# Shaping a nanobody against HmoA

Our target is HmoA, a bacterial heme-degrading monooxygenase. The site we are looking at combines helices, loops and strands, and offers both nonpolar and charged side chains.

Here is the target: MLTRDTILETAIFDILPGRGGDFEAAIAQALPLLAATEGYLTHRVRRCVEDPNRYLLLVEWRSVADHMEGFRNSPRFPQWRSLIGPFFAVPPQVQHHSFVA

And here is our starting nanobody: QVQLVESGGGSVQAGGSLRLSCAASGSTYSILTMGWFRQAPGKEREGVAALDTDWGFTYYANSVKGRFTVSLDNAKNTVYLQMNSLKPEDTALYYCAASLNTYRDRLGVSNYDYWGQGTQVTVSA

Modelled complex:
Amino acid sequence: MLTRDTILETAIFDILPGRGGDFEAAIAQALPLLAATEGYLTHRVRRCVEDPNRYLLLVEWRSVADHMEGFRNSPRFPQWRSLIGPFFAVPPQVQHHSFVA
Amino acid sequence: QVQLVESGGGSVQAGGSLRLSCAASGSTYSILTMGWFRQAPGKEREGVAALDTDWGFTYYANSVKGRFTVSLDNAKNTVYLQMNSLKPEDTALYYCAASLNTYRDRLGVSNYDYWGQGTQVTVSA
């Protein structure tokens, strides 16, 4: 549930061909690390219909800083990287969005 | 704020090797890309190698592929440039740079926010 004060992170993951099932298991194991972070509110993970090697992670945060400083500066971030990073074909595309409607 | 300090420069004969180091301090968690650049006398600064700090993807100028390797030690916030099979044309002042963004052209000079002071590499015939 977005509000005027919260931030929506979008992360696009392009996964190595044939590795989608392993990635799905890995991100399921990794998401609790993200969810334990101060300022985390909720998340969703979806697989792209048009490109089955592409996944979308949506995370609602109280602020950009809770994600970019809080999560990234925590001991949980290296664990996050090690769990999901091996599956990436290219660097993830990560952006933050403020409320409009 | 990010501060970058290079080391490891020096003189070597052609065919030799050097390893450059770049220690990052300050708000290092904000760094998304680290790069190595070089500038020879009378030439423009050019990208040599770069690394995405979160995921380890690497990028190289065609002139150094197969000879140079960029790597990162996250525990020390230090990026390295291993330079093998050095040639006289590799002679330059080498700079470490950091970006708070992930631009498509990781070797573009204008895409970097913080710069070190440089370390000289001299390769003699």

All structures are model-generated, and binding effects are predicted from them rather than measured. Numbering runs sequentially along each chain, not by an antibody scheme.

Of the nanobody's three binding loops, CDR1 starts beside target E69, R72 and N73, while CDR2 reaches from target R72 to P92. We compare each candidate with the reference, the best design so far, and carry replacements forward only when they improve on it.

## Y to L at position 29, D to W at position 54

Together, these replacements decrease predicted affinity. In the reference, CDR1's Y29 rests against target E69 and N73, and CDR2's D54 forms a salt bridge with target R72. The model cannot place this candidate reliably, so we cannot inspect new contacts or blame either replacement alone.

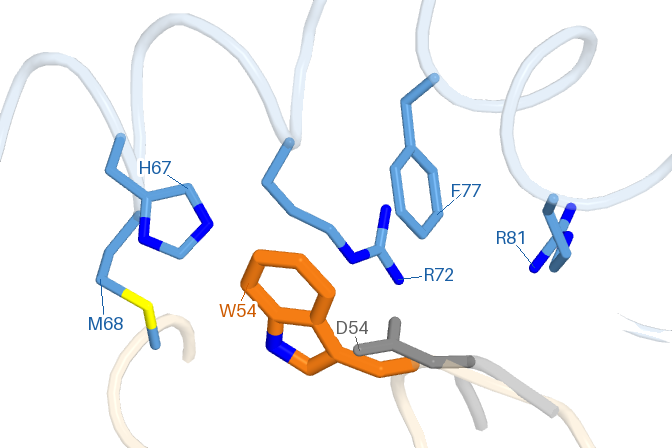
D to W at position 54, with the old side chain gray, the new one orange, and target residues, including R72 and F77, blue. Each close-up shows one of several predicted models, with close polar atoms joined by dashes; the text goes by what most predictions agree on, which may be fewer bonds.

## Y to F at position 59

This CDR2 replacement leaves predicted affinity essentially unchanged. Without its hydroxyl, the ring settles against target P91, which it previously grazed, and binder Y29 gains a hydrogen bond to target E69. Notice that added contacts need not improve a prediction.

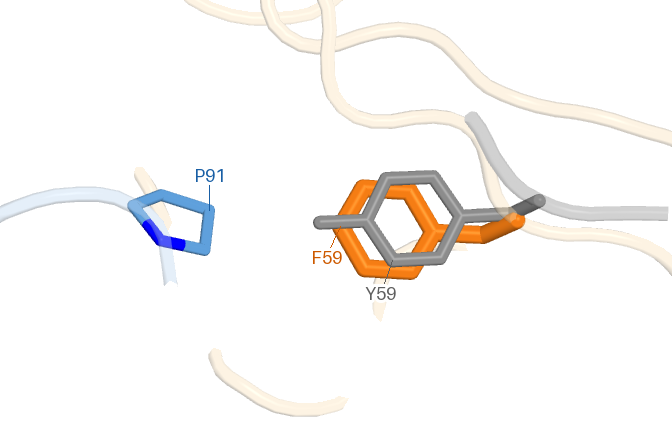
Y to F at position 59, beside target P91.

## Y to S at position 29, S to Y at position 30

This CDR1 pair is predicted to stabilize the complex, and we keep both replacements. Binder S29 preserves the backbone hydrogen bond to target R72 and adds a bond to the backbone of target M68. Binder Y30, where serine had no lasting contact, lies against target M68 and E69 and hydrogen-bonds to E69. Binder W55 also picks up target P91. Either replacement, or both, could explain the gain.

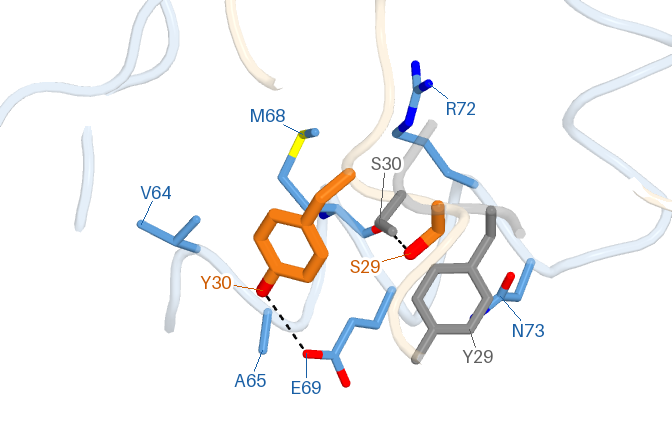
Y to S at position 29 and S to Y at position 30, with target M68, E69 and R72.

## S to G at position 29

With glycine here, the nanobody is less likely to bind, by the model. The backbone bond to target R72 survives, but the bond to target M68 disappears, as does binder W55's contact with target P91. The serine hydroxyl plausibly helps anchor CDR1.

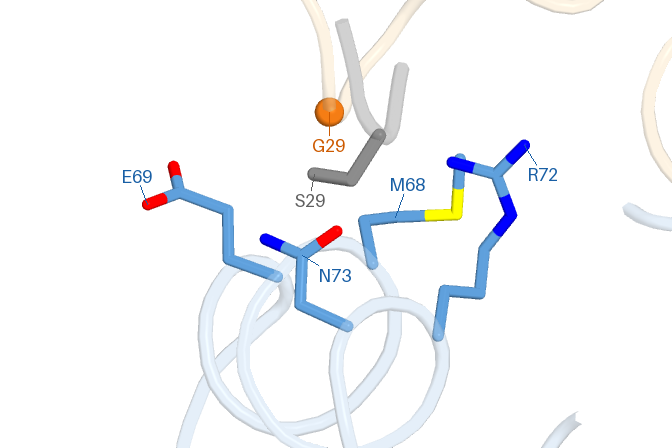
S to G at position 29, near target M68 and R72.

## R to V at position 106

Our move into CDR3 is computed to be about neutral. Arginine only brushes target P91 and valine makes no persistent contact, so there seems to be little to lose.

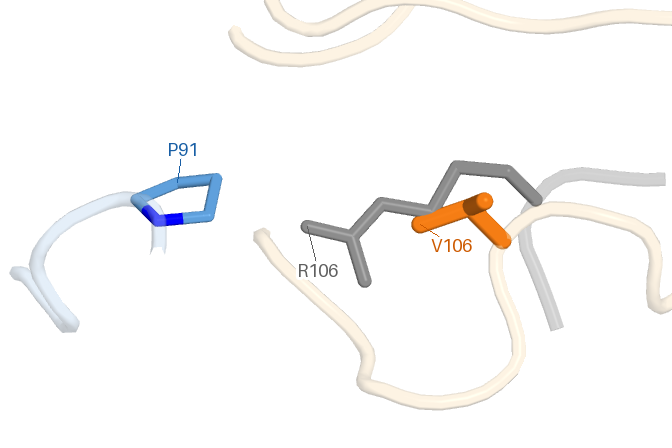
R to V at position 106, with target P91.

## S to Q at position 29, F to I at position 57

Predicted affinity decreases sharply for this pair. The reference uses S29 to bond to target M68, and CDR2's F57 to cover target A89, V90 and P91. A longer polar chain and a branched aliphatic one may fit these spots poorly, but we have no dependable structure and cannot separate their effects.

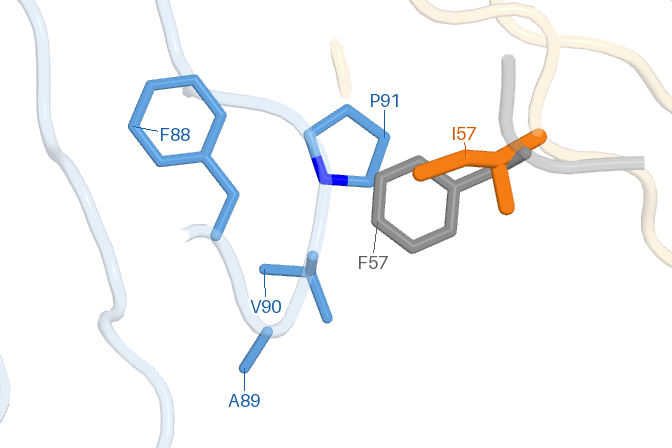
F to I at position 57, beside target F88 through P91.

## Y to G at position 30

Removing this side chain is computed to be strongly unfavorable. Tyrosine's contacts with target M68 and E69 vanish, leaving glycine just skimming target R72. Binder S29 also loses its bond to target M68, and binder W55 its contact with target P91. The ring may therefore support the surrounding interface, although glycine's flexibility could also contribute.

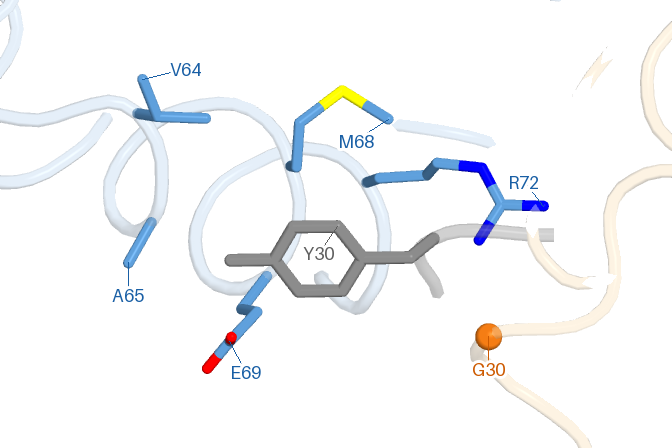
Y to G at position 30, with target M68, E69 and R72.

## F to R at position 57

By the model, this candidate is far less likely to bind. Phenylalanine lies on the target's nonpolar A89, V90 and P91, whereas arginine yields no trustworthy placement. A flexible, charged side chain is probably a poor partner for that hydrophobic loop.

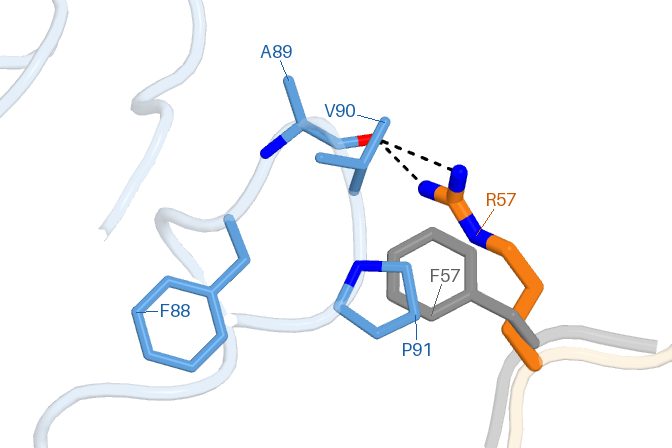
F to R at position 57, near target F88 through P91.

## R to Y at position 106

Predicted affinity increases with tyrosine here, and this candidate becomes the reference. Yet old and new side chains alike make only glancing contact with target P91. The contacts do not explain the gain.

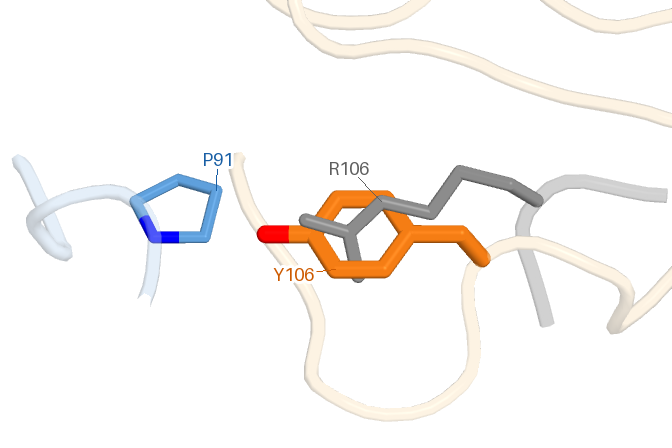
R to Y at position 106, beside target P91.

## W to Y at position 55

This CDR2 replacement is predicted to destabilize the complex. Tryptophan spans target R81, I84, G85, F88, P91 and P92, where a helix runs into a loop. Tyrosine gives up I84 and P91, suggesting that this reference benefits from the larger ring's nonpolar reach.

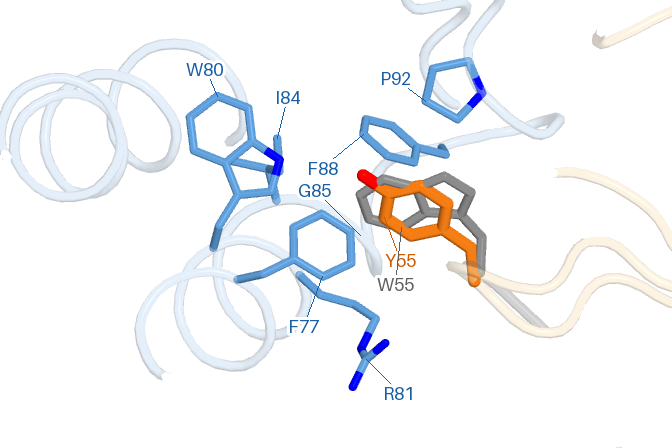
W to Y at position 55, among target R81, I84, F88 and P92.

## S to L at position 29, F to H at position 57

This combination is computed to be highly unfavorable. Leucine lacks the hydroxyl that binder S29 offers target M68, and histidine is more polar than the phenylalanine covering target F88 through P91. Either could matter, but the candidate's placement is too uncertain to say more.

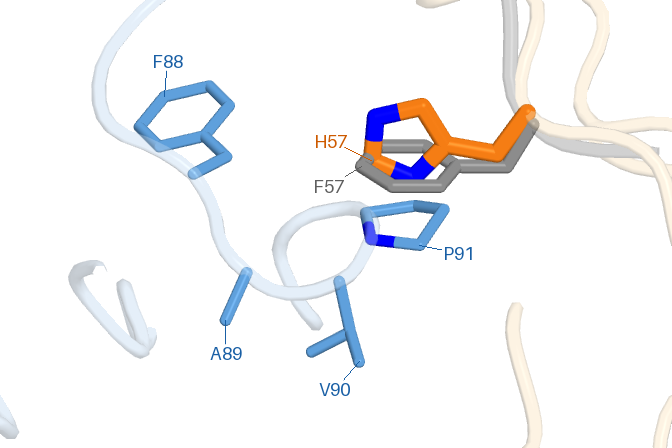
F to H at position 57, with target F88 through P91.

## Y to W at position 30

Predicted affinity holds about level, so tyrosine stays. Tryptophan keeps the contacts with target M68 and E69, including the hydrogen bond, and extends to target V64 and A65. Apparently either aromatic hydrogen-bond donor suits this helix.

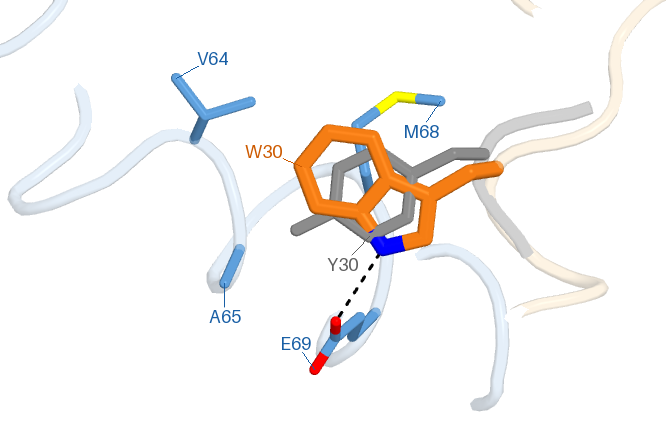
Y to W at position 30, along target V64, A65, M68 and E69.

## F to Y at position 57

Adding just a hydroxyl is predicted to destabilize the complex severely. Phenylalanine sits against target F88 through P91, but with tyrosine the model finds no convincing arrangement. Perhaps the hydroxyl lacks room or a polar partner. Alongside the arginine result, this suggests a strict preference for a nonpolar side chain.

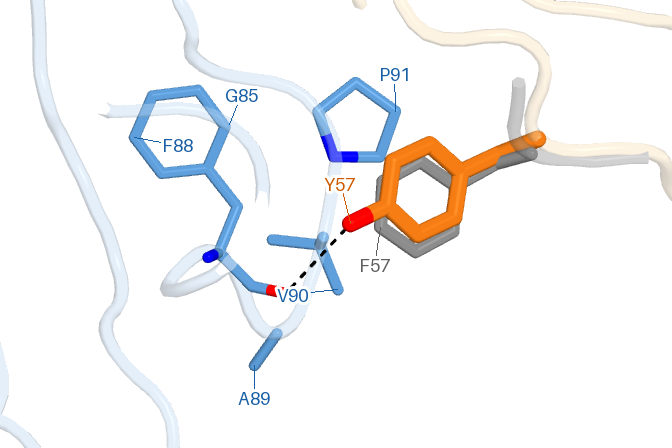
F to Y at position 57, beside target G85 and F88 through P91.

## D to Y at position 54

This candidate is about as likely to bind as the reference, by the model, so aspartate remains. The salt bridge to target R72 goes, but tyrosine lies against target R72, F77 and V94 and hydrogen-bonds to target H67 and, through its backbone, R81. Binder I31 and T53 gain bonds to target R72, while binder W55 loses target G85. These gains and losses may simply cancel.

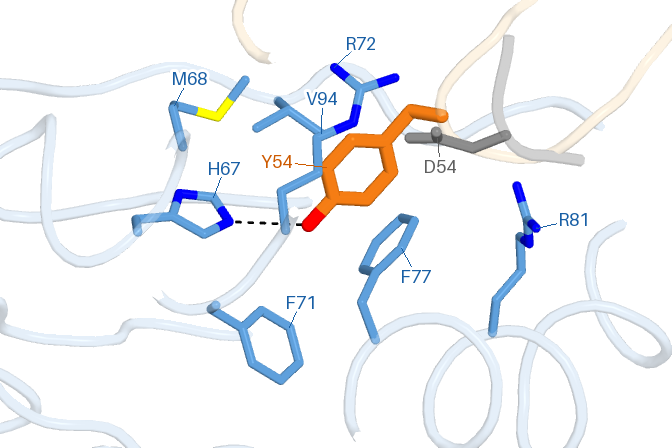
D to Y at position 54, among target H67, R72, F77 and V94.

## L to F at position 32

Predicted affinity increases greatly, and we carry this CDR1 replacement forward. Leucine reaches only target M68, while phenylalanine also meets target R72 and V94, bridging helix and strand. Binder I31 gains a backbone bond to target R72, and CDR3's T102 and R104 settle against target V94 and V90, respectively. The broader ring seems to fill a gap and help seat both loops.

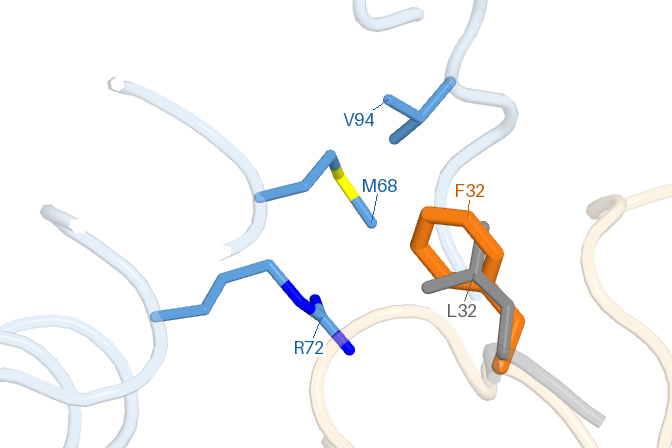
L to F at position 32, with target M68, R72 and V94.

## W to Y at position 55, alongside F32

On the updated reference, this replacement makes little difference to predicted affinity, and we retain tryptophan. Tyrosine again loses target I84 and P91, this time without a clear penalty. Perhaps binder F32 makes those contacts less necessary: a replacement's effect can depend on the rest of the design.

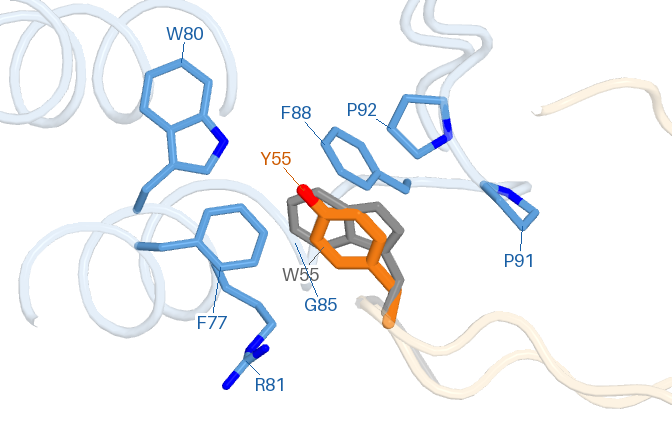
W to Y at position 55, near target R81, F88, P91 and P92.

## F to L at position 32, T to S at position 53

These replacements make binding much less likely, by the model. Leucine only grazes target M68 and R72, and binder T102 loses its hold on target Q93 and V94. At CDR2 position 53, either residue merely brushes target R72 and R81. The earlier comparison of leucine with phenylalanine points to position 32, though we cannot exclude a contribution from serine.

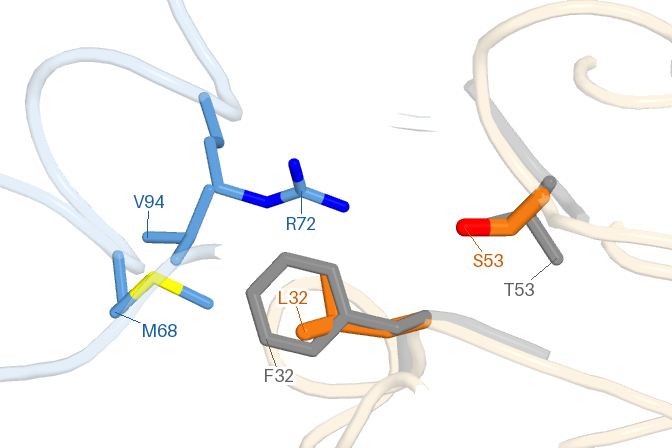
F to L at position 32 and T to S at position 53, with target M68, R72 and V94.

## R to D at position 104

Reversing this CDR3 charge is computed to be unfavorable. Arginine forms a salt bridge with target D14, rests on target V90 and Q93, and bonds to target P91's backbone, despite the target's positive R54 nearby. Aspartate offers only a hydrogen bond to target Q93, and binder T102 loses its packing against target V94. Both charge and reach probably matter.

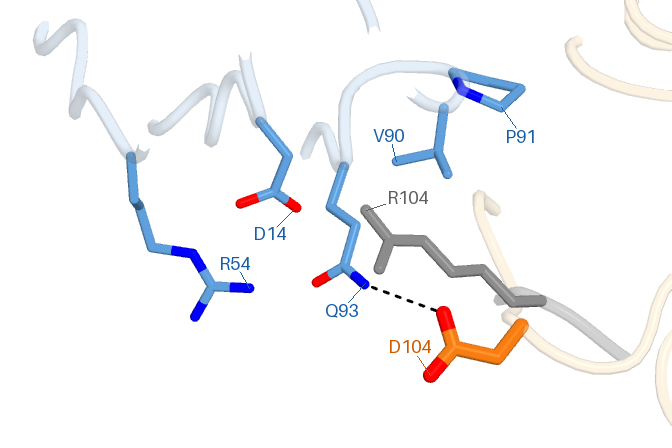
R to D at position 104, among target D14, R54, V90 and Q93.

## F to A at position 32

With alanine, predicted affinity decreases steeply. Its methyl group maintains none of the ring's contacts with target M68, R72 and V94. Binder I31 loses its bond to target R72, and binder T102 its packing against target Q93 and V94, again suggesting that the ring supports its neighbors.

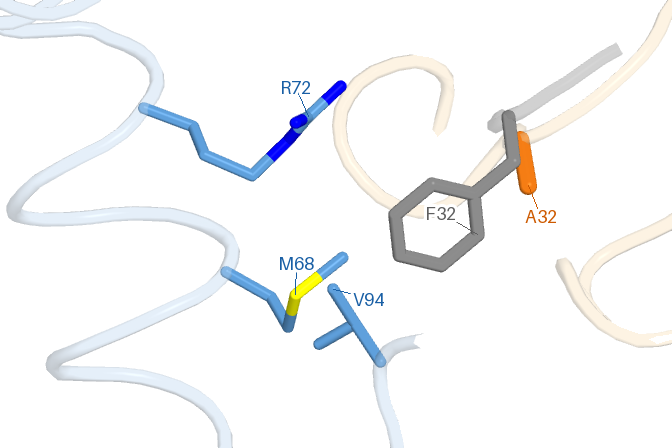
F to A at position 32, beside target M68, R72 and V94.

## What this target wants from a binder

Our best design carries Y to S at position 29, S to Y at position 30, L to F at position 32 and R to Y at position 106. Its interface is modelled with confidence, and its predicted affinity is far above the starting nanobody's.

Here is its sequence: QVQLVESGGGSVQAGGSLRLSCAASGSTSYIFTMGWFRQAPGKEREGVAALDTDWGFTYYANSVKGRFTVSLDNAKNTVYLQMNSLKPEDTALYYCAASLNTYRDYLGVSNYDYWGQGTQVTVSA

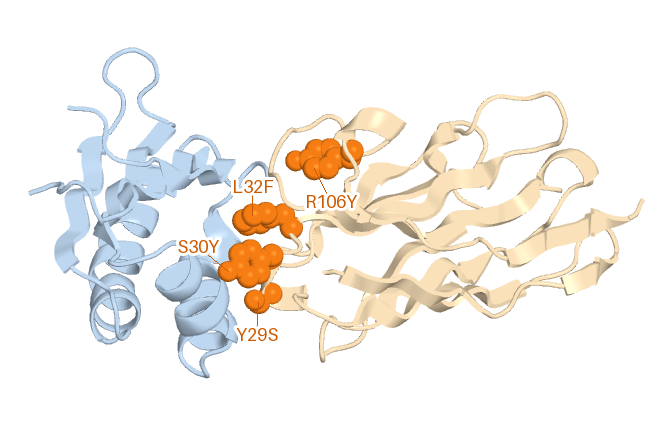
The whole final complex, with the target pale blue, the binder pale orange, and side chains that differ from the start as orange spheres.

So what do the predictions favor? In CDR1, they favor serine at 29 to bond to the target's backbone, tyrosine or tryptophan at 30 against target M68 and E69, and phenylalanine at 32 to bridge helix and strand.

In CDR2, they favor phenylalanine at 57 on the target's hydrophobic loop and a large aromatic at 55, where tryptophan is the safer choice. Position 54 can meet target R72 with either aspartate's charge or tyrosine's ring. In CDR3, T102 lies along the target strand, and the predictions favor arginine at 104 near target D14 and, for unclear reasons, tyrosine at 106.

By the model, we should avoid glycine at 29 or 30, smaller side chains at 32, arginine or even tyrosine at 57, and aspartate at 104.